# Designing an antibody against a Pseudoalteromonas HemN C-terminal domain-containing protein

The surface this antibody Fv covers spans a helix, a histidine-bearing loop and a stretch of strands and turn, with acidic side chains set among hydrophobic ones. It belongs to a HemN C-terminal domain-containing protein from Pseudoalteromonas. All structures and binding effects here are model predictions, not experimental findings.

Target sequence: MERLQNMYSIMLLSKLKASFPESCDINHHTFSLPYVDQQLLEDVVTNHLNEGLIQVDGRDQYSLTTKAIALFGEDE

Starting design: VH: QVQLVQSGAEVKKPGSSVKVSCKASGYSFIYFFLNWVRQAPGQGLEWMGRILANLDDTDYNGKFKGRVTITADKSTSTAYMELSSLRSEDTAVYYCARESHVSKGLDYWGQGTLVTVSS VL: DIVMTQTPLSLPVTPGEPASISCRSSKSVVSSSGINLLYWYLQKPGQSPQLLIYQASYRASGVPDRFSGSGSGTDFTLKISRVEAEDVGVYYCAQALDNPITFGGGTKVEIK

Backbone model:
Amino acid sequence: MERLQNMYSIMLLSKLKASFPESCDINHHTFSLPYVDQQLLEDVVTNHLNEGLIQVDGRDQYSLTTKAIALFGEDE
Amino acid sequence: QVQLVQSGAEVKKPGSSVKVSCKASGYSFIYFFLNWVRQAPGQGLEWMGRILANLDDTDYNGKFKGRVTITADKSTSTAYMELSSLRSEDTAVYYCARESHVSKGLDYWGQGTLVTVSS
Amino acid sequence: DIVMTQTPLSLPVTPGEPASISCRSSKSVVSSSGINLLYWYLQKPGQSPQLLIYQASYRASGVPDRFSGSGSGTDFTLKISRVEAEDVGVYYCAQALDNPITFGGGTKVEIK
């Protein structure tokens, strides 16, 4: 459970980092996995919204926040 | 356990307004679109609009021509739908429903609020 | 607005037998990323609707595997491999490609 949750978190944040500064869609197919634990992925997305690492807009598009970019700045 | 609990049934006269509440619990209310869908007696489902409370961002079905106002109170995790200039054809059960981030479908629904418009 | 057309309008079934419901949209409901934004809901008697199938073919959490969705573009099908008594109610397809979100007229499944 914790390993799968961490995998979803890394995949989500990596996807959004690769799209930055552009926003992108998140859904069942975002990770190209044959199976997704829907509730666990819902929880991961929600946790990152609550932590202020990601944001969602009125067009259902997701992006990293400035807080997250500050945390990842060492990679650039 | 996600729950959406709606306000009670209402009887209204034509020309008046109604405001239905939807109190959310068990999830981070402000980060999920909260949708309103109605169902006239013996008929199908009709989407009215939605709100993303975090941004106070709304989207409406143009069929209602500005008669619908959707709002949210972040401190109480409660969404509201107000329908003005009521007509008899507005008699329906009004539902609130949460939009999933994963499926983008309406995964949890309130119990419904019957609004009856009669003279 | 995208018009959603369901057939049949009424579907009497014998328990244990299969059931099939058709949904057609007035235009393609495929997103720019190739995803069918097509949904199936069940409204059991006296209850609120519940999500069964999302994005044409994926079962929502807790939905039994006797329910399956298929199709693409404008032509979609919901199948129940063996109908059970608790499956009675009105089934609605819906599209979420364009606002307003629109629903089919419903298919009433009942035990004969």
């Amino acid at each position: 459970m914790e390993r799968l949750q961490n995998m979803y978190s890394i995949m989500l944040l990596s996807k959004l980092k690769a799209s930055f500064p552009e926003s992108c869609d998140i859904n069942h197919h975002t990770f190209s996995l044959p199976y997704v634990d829907q509730q666990l992925l819902e929880d991961v997305v929600t946790n990152h919204l609550n932590e202020g690492l990601i944001q969602v807009d009125g067009r259902d598009q997701y992006s990293l926040t400035t807080k997250a970019i500050a945390l990842f700045g060492e990679d650039e | 356990q996600v729950q959406l609990v709606q306000s009670g049934a209402e009887v209204k006269k034509p020309g008046s307004s109604v405001k239905v509440s939807c109190k959310a619990s068990g999830y981070s209310f402000i980060y999920f679109f909260l949708n309103w869908v109605r169902q006239a007696p013996g008929q199908g489902l009709e989407w009215m609009g939605r709100i993303l409370a975090n941004l106070d961002d709304t989207d409406y079905n143009g069929k209602f021509k500005g008669r619908v106002t959707i709002t949210a109170d972040k401190s109480t995790s409660t969404a509201y739908m107000e329908l003005s200039s009521l007509r008899s054809e507005d008699t329906a059960v009004y539902y609130c429903a949460r939009e999933s981030h994963v499926s983008k479908g309406l995964d949890y629904w309130g119990q419904g609020t019957l609004v009856t418009v009669s003279s | 607005d995208i018009v959603m057309t369901q057939t049949p309008l009424s579907l009497p079934v014998t328990p244990g037998e299969p059931a099939s419901i058709s949904c057609r949209s007035s235009k393609s409901v495929v997103s720019s990323s190739g995803i069918n934004l097509l949904y199936w809901y069940l409204q059991k008697p006296g209850q609120s609707p519940q999500l069964l199938i999302y994005q044409a073919s994926y079962r929502a959490s807790g939905v039994p595997d006797r329910f399956s969705g298929s199709g693409s573009g404008t032509d979609f099908t919901l199948k129940i491999s063996r109908v059970e008594a608790e499956d009675v109610g009105v089934y609605y397809c819906a599209q979420a490609l364009d606002n307003p979100i629109t629903f089919g007229g419903g298919t009433k499944v009942e035990i004969k």

Numbering runs sequentially along each chain rather than following an antibody scheme. Binder residues are marked heavy-chain or light-chain, and all others belong to the target. Each candidate is built on and compared with the incumbent, the best design so far.

1. Q: How does I to Y at light-chain position 35, in CDR-L1, alter recognition of the target?

A: Predicted recognition improves, and this candidate becomes the incumbent. Tyrosine rests against N27 and H29, as isoleucine did. Nearby, heavy-chain V102 gains packing and a backbone hydrogen bond with H28, and light-chain Q55 bonds to H29. The broader ring may seat this target loop better.

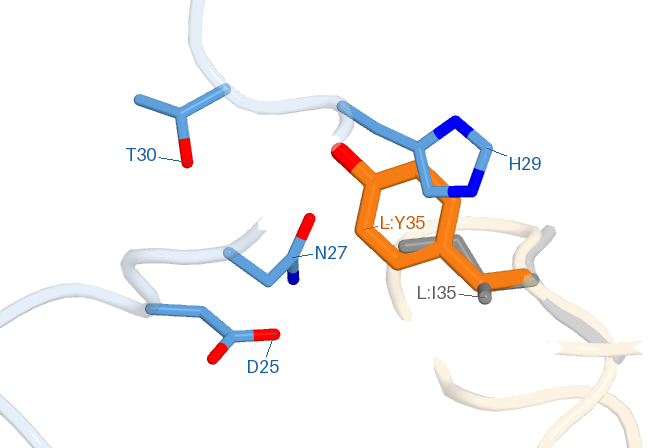
I to Y at light-chain position 35 near N27 and H29, with the old side chain gray, the new one orange and target residues blue. Throughout, dashed lines are the polar contacts of just the one model drawn; the description keeps to bonds found in a majority of the models.

2. Q: Does E to W at heavy-chain position 99, in CDR-H3, make the binder less effective?

A: No, it is predicted to be more effective, and the substitution is kept. Glutamate put a negative charge beside D60, whereas tryptophan donates a hydrogen bond to it. D60 also switches its salt bridge from heavy-chain R50 to heavy-chain K104. Relief of charge repulsion probably helps.

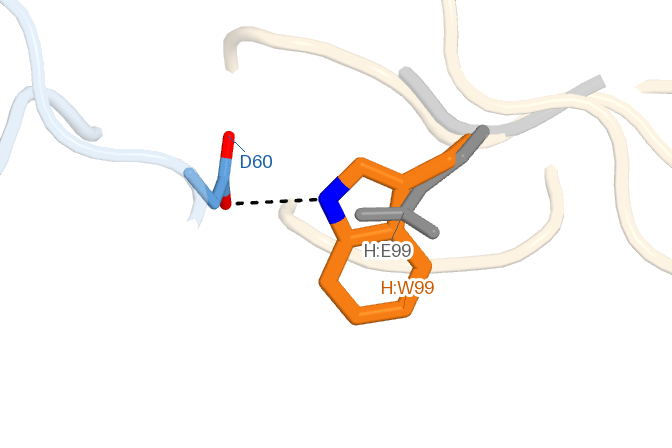
E to W at heavy-chain position 99, beside D60.

3. Q: How is the thermodynamic favourability of binding affected by K to L at heavy-chain position 104, in CDR-H3?

A: It drops sharply in the model, so the incumbent stays. Leucine still touches N27 but cannot reproduce lysine's salt bridge to D60 or its hydrogen bond to the I26 backbone. The charged tip seems to be what this site needs.

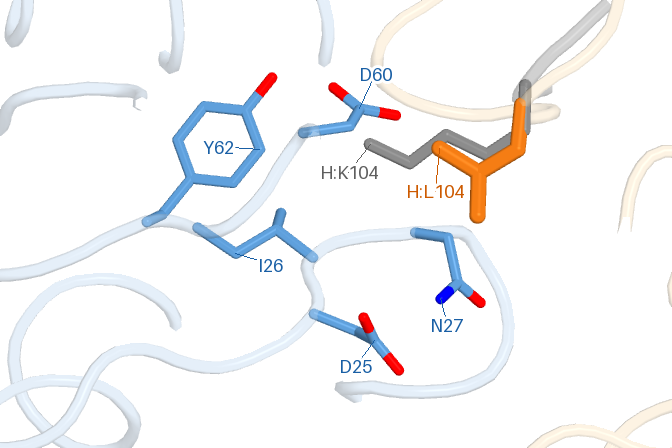
K to L at heavy-chain position 104, with I26, N27 and D60.

4. Q: What does H to Y at heavy-chain position 101, in CDR-H3, do to recognition?

A: Predicted recognition worsens, and the candidate is dropped. Tyrosine preserves the packing against E42, V45 and Y62 and adds a hydrogen bond to T46, but heavy-chain S100 loses its bond to E42. The larger ring may disturb its neighbour, at a cost that a new salt bridge from heavy-chain R98 to E42 does not repay.

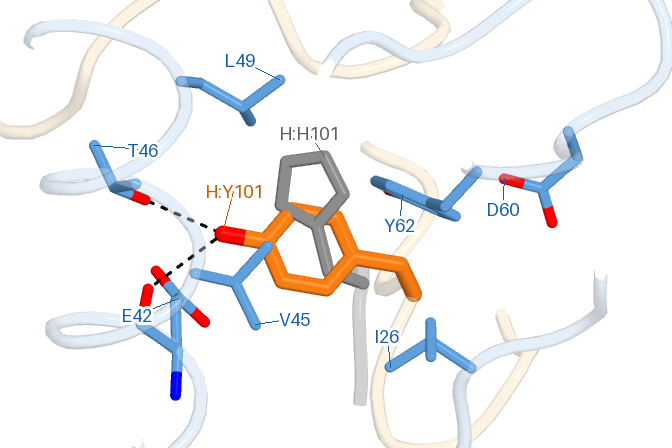
H to Y at heavy-chain position 101, among E42, V45, T46 and Y62.

5. Q: Is the binder less effective with Y to L at light-chain framework position 54?

A: No, it is predicted to be about equally effective, and the incumbent remains. Leucine keeps contact with Q38 but gives up tyrosine's hydrogen bond and packing with H28. Light-chain Q55 takes over both roles, which may offset the loss.

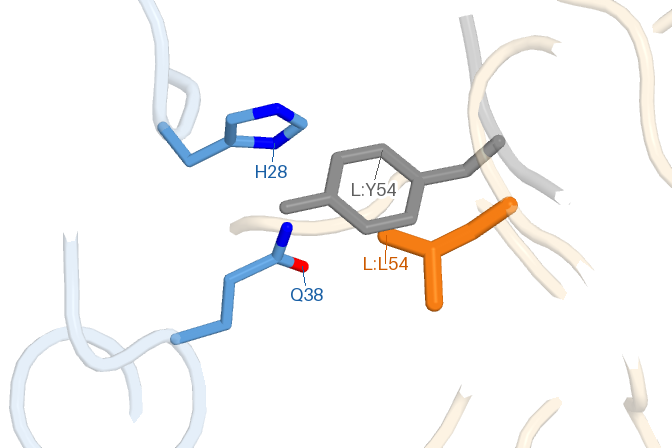
Y to L at light-chain position 54, near H28 and Q38.

6. Q: How does binding favourability respond to F to W at heavy-chain position 33, in CDR-H1?

A: The computed favourability goes down, so phenylalanine stays. It lies against G58 and D60, while tryptophan keeps only G58. Heavy-chain R50 and heavy-chain D57 lose their contacts with G58, and heavy-chain L52 leaves V56, suggesting that the bulkier ring crowds this patch.

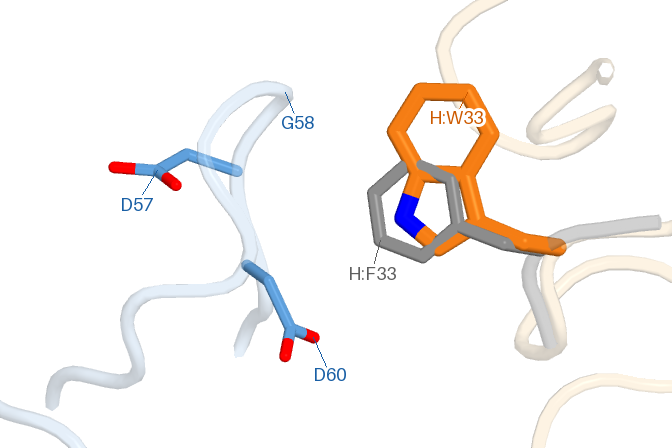
F to W at heavy-chain position 33, by G58 and D60.

7. Q: How does S to V at heavy-chain position 28, in CDR-H1, change recognition?

A: Recognition is predicted to worsen, and the substitution is discarded. Serine hydrogen-bonds to N50 on the helix. Valine has no hydroxyl and leans on T46 instead, apparently a poor exchange for that polar contact.

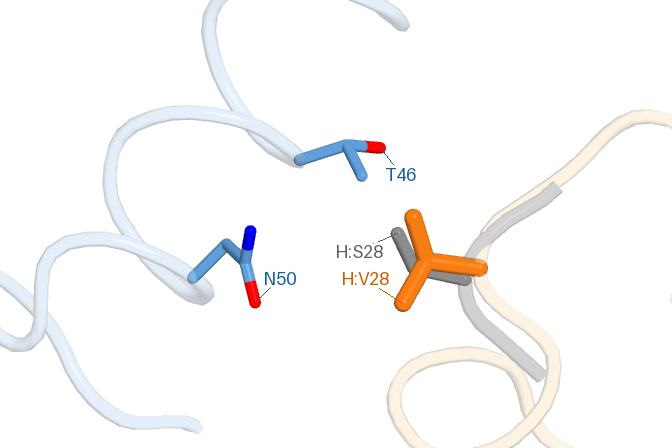
S to V at heavy-chain position 28, with T46 and N50.

8. Q: Does S to G at heavy-chain position 100, in CDR-H3, reduce the binder's effectiveness?

A: Yes, the model finds it less effective, and serine is retained. Its hydrogen bond to E42 disappears, and heavy-chain F32 and heavy-chain H101 also lose their hold on that glutamate. Glycine both removes the hydroxyl and adds flexibility, which may let the loop shift.

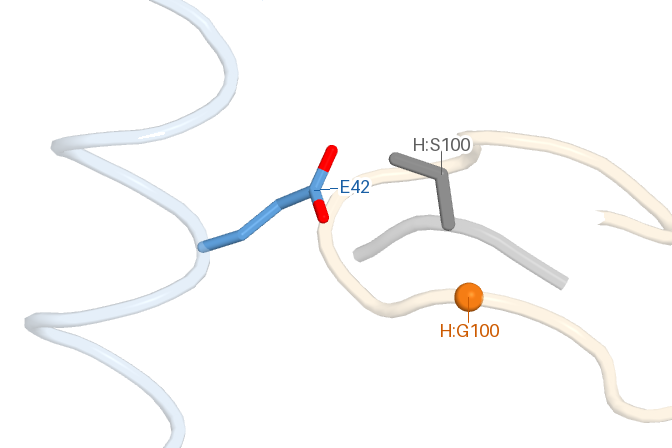
S to G at heavy-chain position 100, next to E42.

9. Q: What happens to binding favourability with H to N at heavy-chain position 101?

A: It falls steeply in the prediction, leaving the incumbent in place. Asparagine keeps the backbone hydrogen bond to E42 and both touches and bonds to Y62, but loses the packing on E42 and V45. With tyrosine also worse here, histidine's compact ring seems the best fit of those tried.

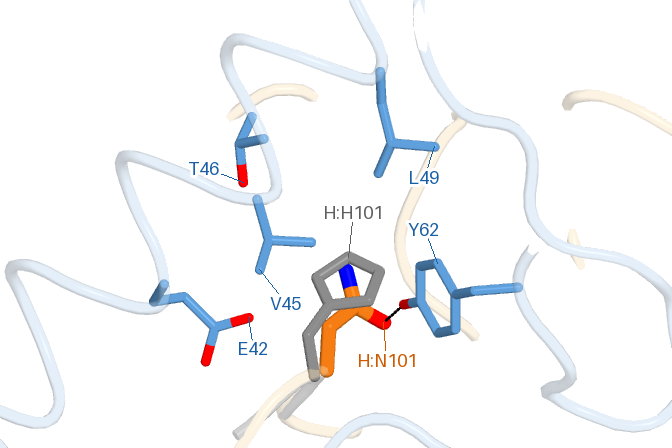
H to N at heavy-chain position 101, with E42, V45 and Y62.

10. Q: How is recognition altered by K to L at heavy-chain position 104 together with L to Y at light-chain position 97, in CDR-L3?

A: Predicted recognition is much worse, and neither is adopted. Leucine again forfeits the links to D60 and I26, while light-chain position 97 makes no lasting target contact with either side chain. Losing the lysine was very costly on its own, so it is the likely cause.

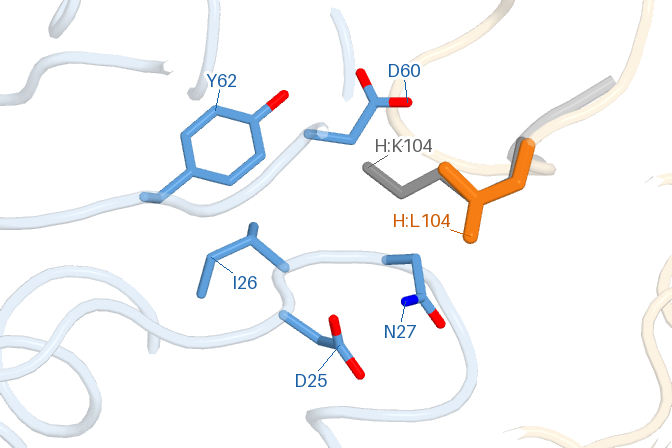
K to L at heavy-chain position 104, shown with I26, N27 and D60.

11. Q: Does pairing L to P at heavy-chain position 52, in CDR-H2, with Y to K at light-chain position 35 make the binder less effective?

A: Yes, far less effective by prediction, and both are rejected. In the incumbent, the leucine covers V56 and the target's D57, and the tyrosine covers N27 and H29. Proline may distort its loop and lysine lacks a flat face, but the model cannot place this candidate reliably, and the effects cannot be separated.

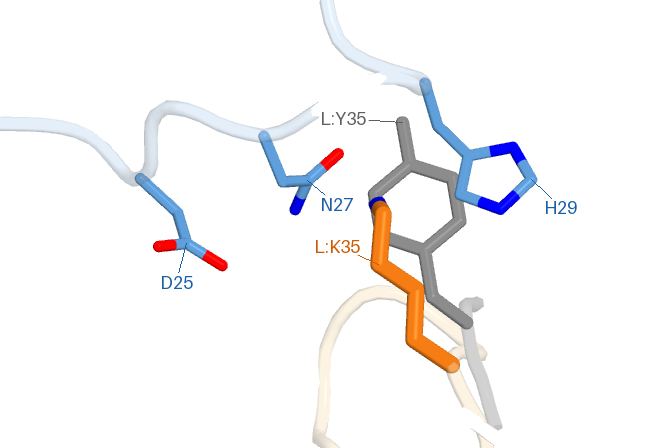
Y to K at light-chain position 35, near N27 and H29.

12. Q: How does F to Y at heavy-chain position 33 affect the favourability of binding?

A: The modelled favourability goes down a long way, and the incumbent holds. Tyrosine trades the packing on G58 and D60 for a hydrogen bond to the G58 backbone, while heavy-chain R50 loses its own bond there. As with tryptophan, anything larger than phenylalanine seems to intrude, though the contacts do not explain so large a drop.

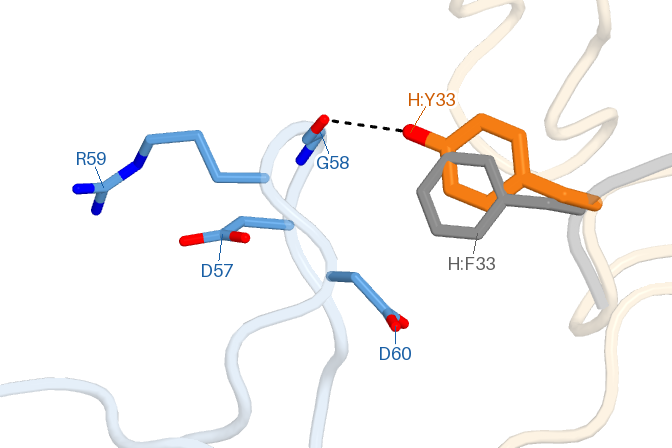
F to Y at heavy-chain position 33, beside G58 and D60.

13. Q: How do S to L at heavy-chain position 100 and Y to R at heavy-chain position 108, both in CDR-H3, alter recognition?

A: Predicted recognition worsens greatly, so the pair is set aside. The original serine bonds to E42, while the tyrosine only grazes Q39. Leucine cannot supply that bond, echoing the glycine result, but no dependable binding arrangement emerges and the arginine may share the blame.

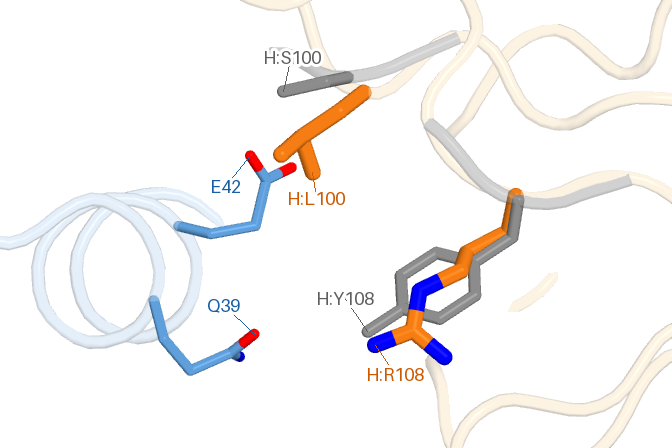
S to L at heavy-chain position 100 and Y to R at heavy-chain position 108, laid onto the earlier design's pose near Q39 and E42.

14. Q: Does V to T at heavy-chain position 102, in CDR-H3, leave the binder less effective?

A: Yes, much less effective in the model, so valine stays. It packs against L41 and E42, with backbone bonds to H28 and E42. Threonine keeps L41, touches I26 and bonds to Q38, but those backbone bonds vanish, and heavy-chain F32 and heavy-chain H101 let go of E42. Despite the similar shape, a polar group appears to pull the loop out of position.

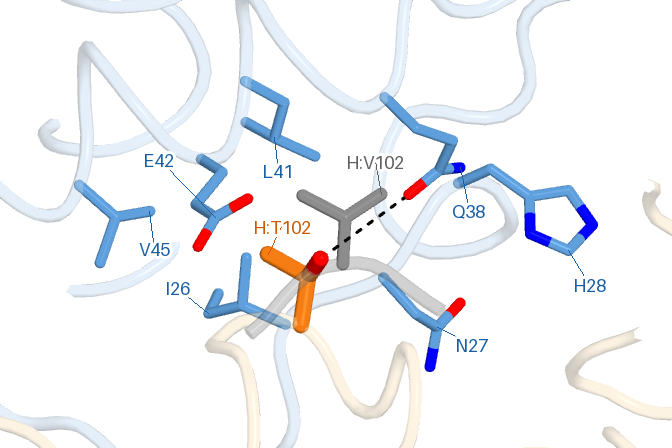
V to T at heavy-chain position 102, among I26, H28, Q38, L41 and E42.

15. Q: How is binding favourability affected by L to R at heavy-chain position 55, in CDR-H2, plus V to N at heavy-chain position 102?

A: Predicted favourability falls heavily, and the incumbent is unchanged. The substitutions remove a leucine resting on the target's D57 and the valine against L41. Another polar residue at heavy-chain position 102 is a plausible cause, but the complex is too uncertain to read, and arginine's effect is not isolated.

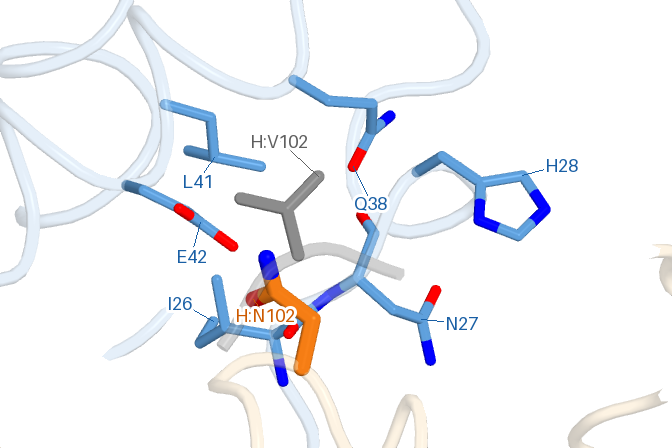
V to N at heavy-chain position 102, near H28, L41 and E42.

16. Q: What does Y to M at light-chain position 54 do to recognition?

A: Predicted recognition is essentially unchanged, and tyrosine is kept. Methionine leaves H28 and only brushes Q38, and heavy-chain V102 loses its backbone bond to H28. As with leucine, light-chain Q55 engages H28, perhaps explaining the tolerance.

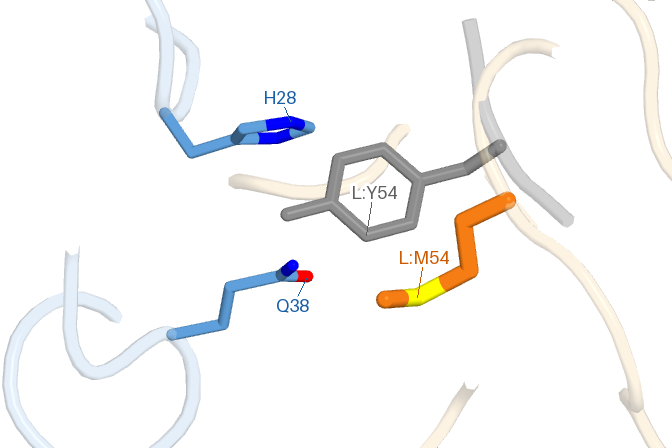
Y to M at light-chain position 54, with H28 and Q38.

17. Q: Do A to R at light-chain position 96 and L to Y at light-chain position 97, both in CDR-L3, make the binder less effective?

A: No, it is predicted to be more effective, and both enter the incumbent. Alanine had no lasting target contact, whereas arginine forms a salt bridge with D60, which loses its bond to heavy-chain W99. Heavy-chain H101 regains packing on L49, and the new tyrosine stays off the target. The added charge pair is a plausible explanation, although arginine is never tested alone.

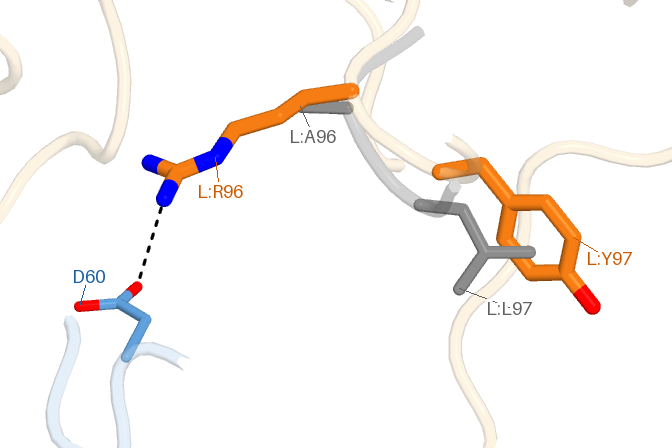
A to R at light-chain position 96 and L to Y at light-chain position 97, with D60.

That candidate is the best overall, carrying heavy-chain W99 and light-chain Y35, R96 and Y97. Its interface is confidently modelled, and its predicted binding is far better than that of the starting design.

Final design: VH: QVQLVQSGAEVKKPGSSVKVSCKASGYSFIYFFLNWVRQAPGQGLEWMGRILANLDDTDYNGKFKGRVTITADKSTSTAYMELSSLRSEDTAVYYCARWSHVSKGLDYWGQGTLVTVSS VL: DIVMTQTPLSLPVTPGEPASISCRSSKSVVSSSGYNLLYWYLQKPGQSPQLLIYQASYRASGVPDRFSGSGSGTDFTLKISRVEAEDVGVYYCAQRYDNPITFGGGTKVEIK

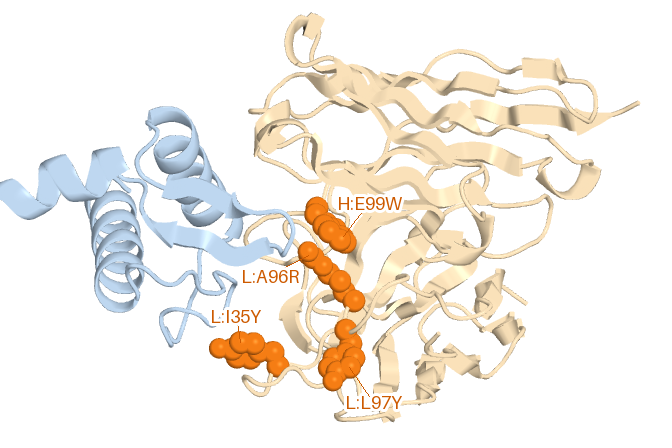
The final complex, with the target pale blue, the binder pale orange and side chains that differ from the start as orange spheres.

What does this target want from a binder? Around D60, the predictions favor positive charge and hydrogen-bond donors: heavy-chain K104, tryptophan in place of glutamate at heavy-chain position 99, and probably light-chain R96. Along the helix, they favor a small hydroxyl at heavy-chain S100 for E42, a compact ring at heavy-chain H101 against V45 and Y62, nonpolar heavy-chain V102 against L41, and heavy-chain S28 for N50.

They also favor phenylalanine at heavy-chain position 33 over G58, and tyrosine at light-chain position 35 against the histidine-bearing loop. Light-chain position 54 tolerates leucine or methionine. The changes to avoid are placing an acid beside D60, removing the charge at heavy-chain position 104, enlarging the rings at heavy-chain positions 33 and 101, making heavy-chain position 102 polar, and stripping the hydroxyls from heavy-chain positions 28 and 100.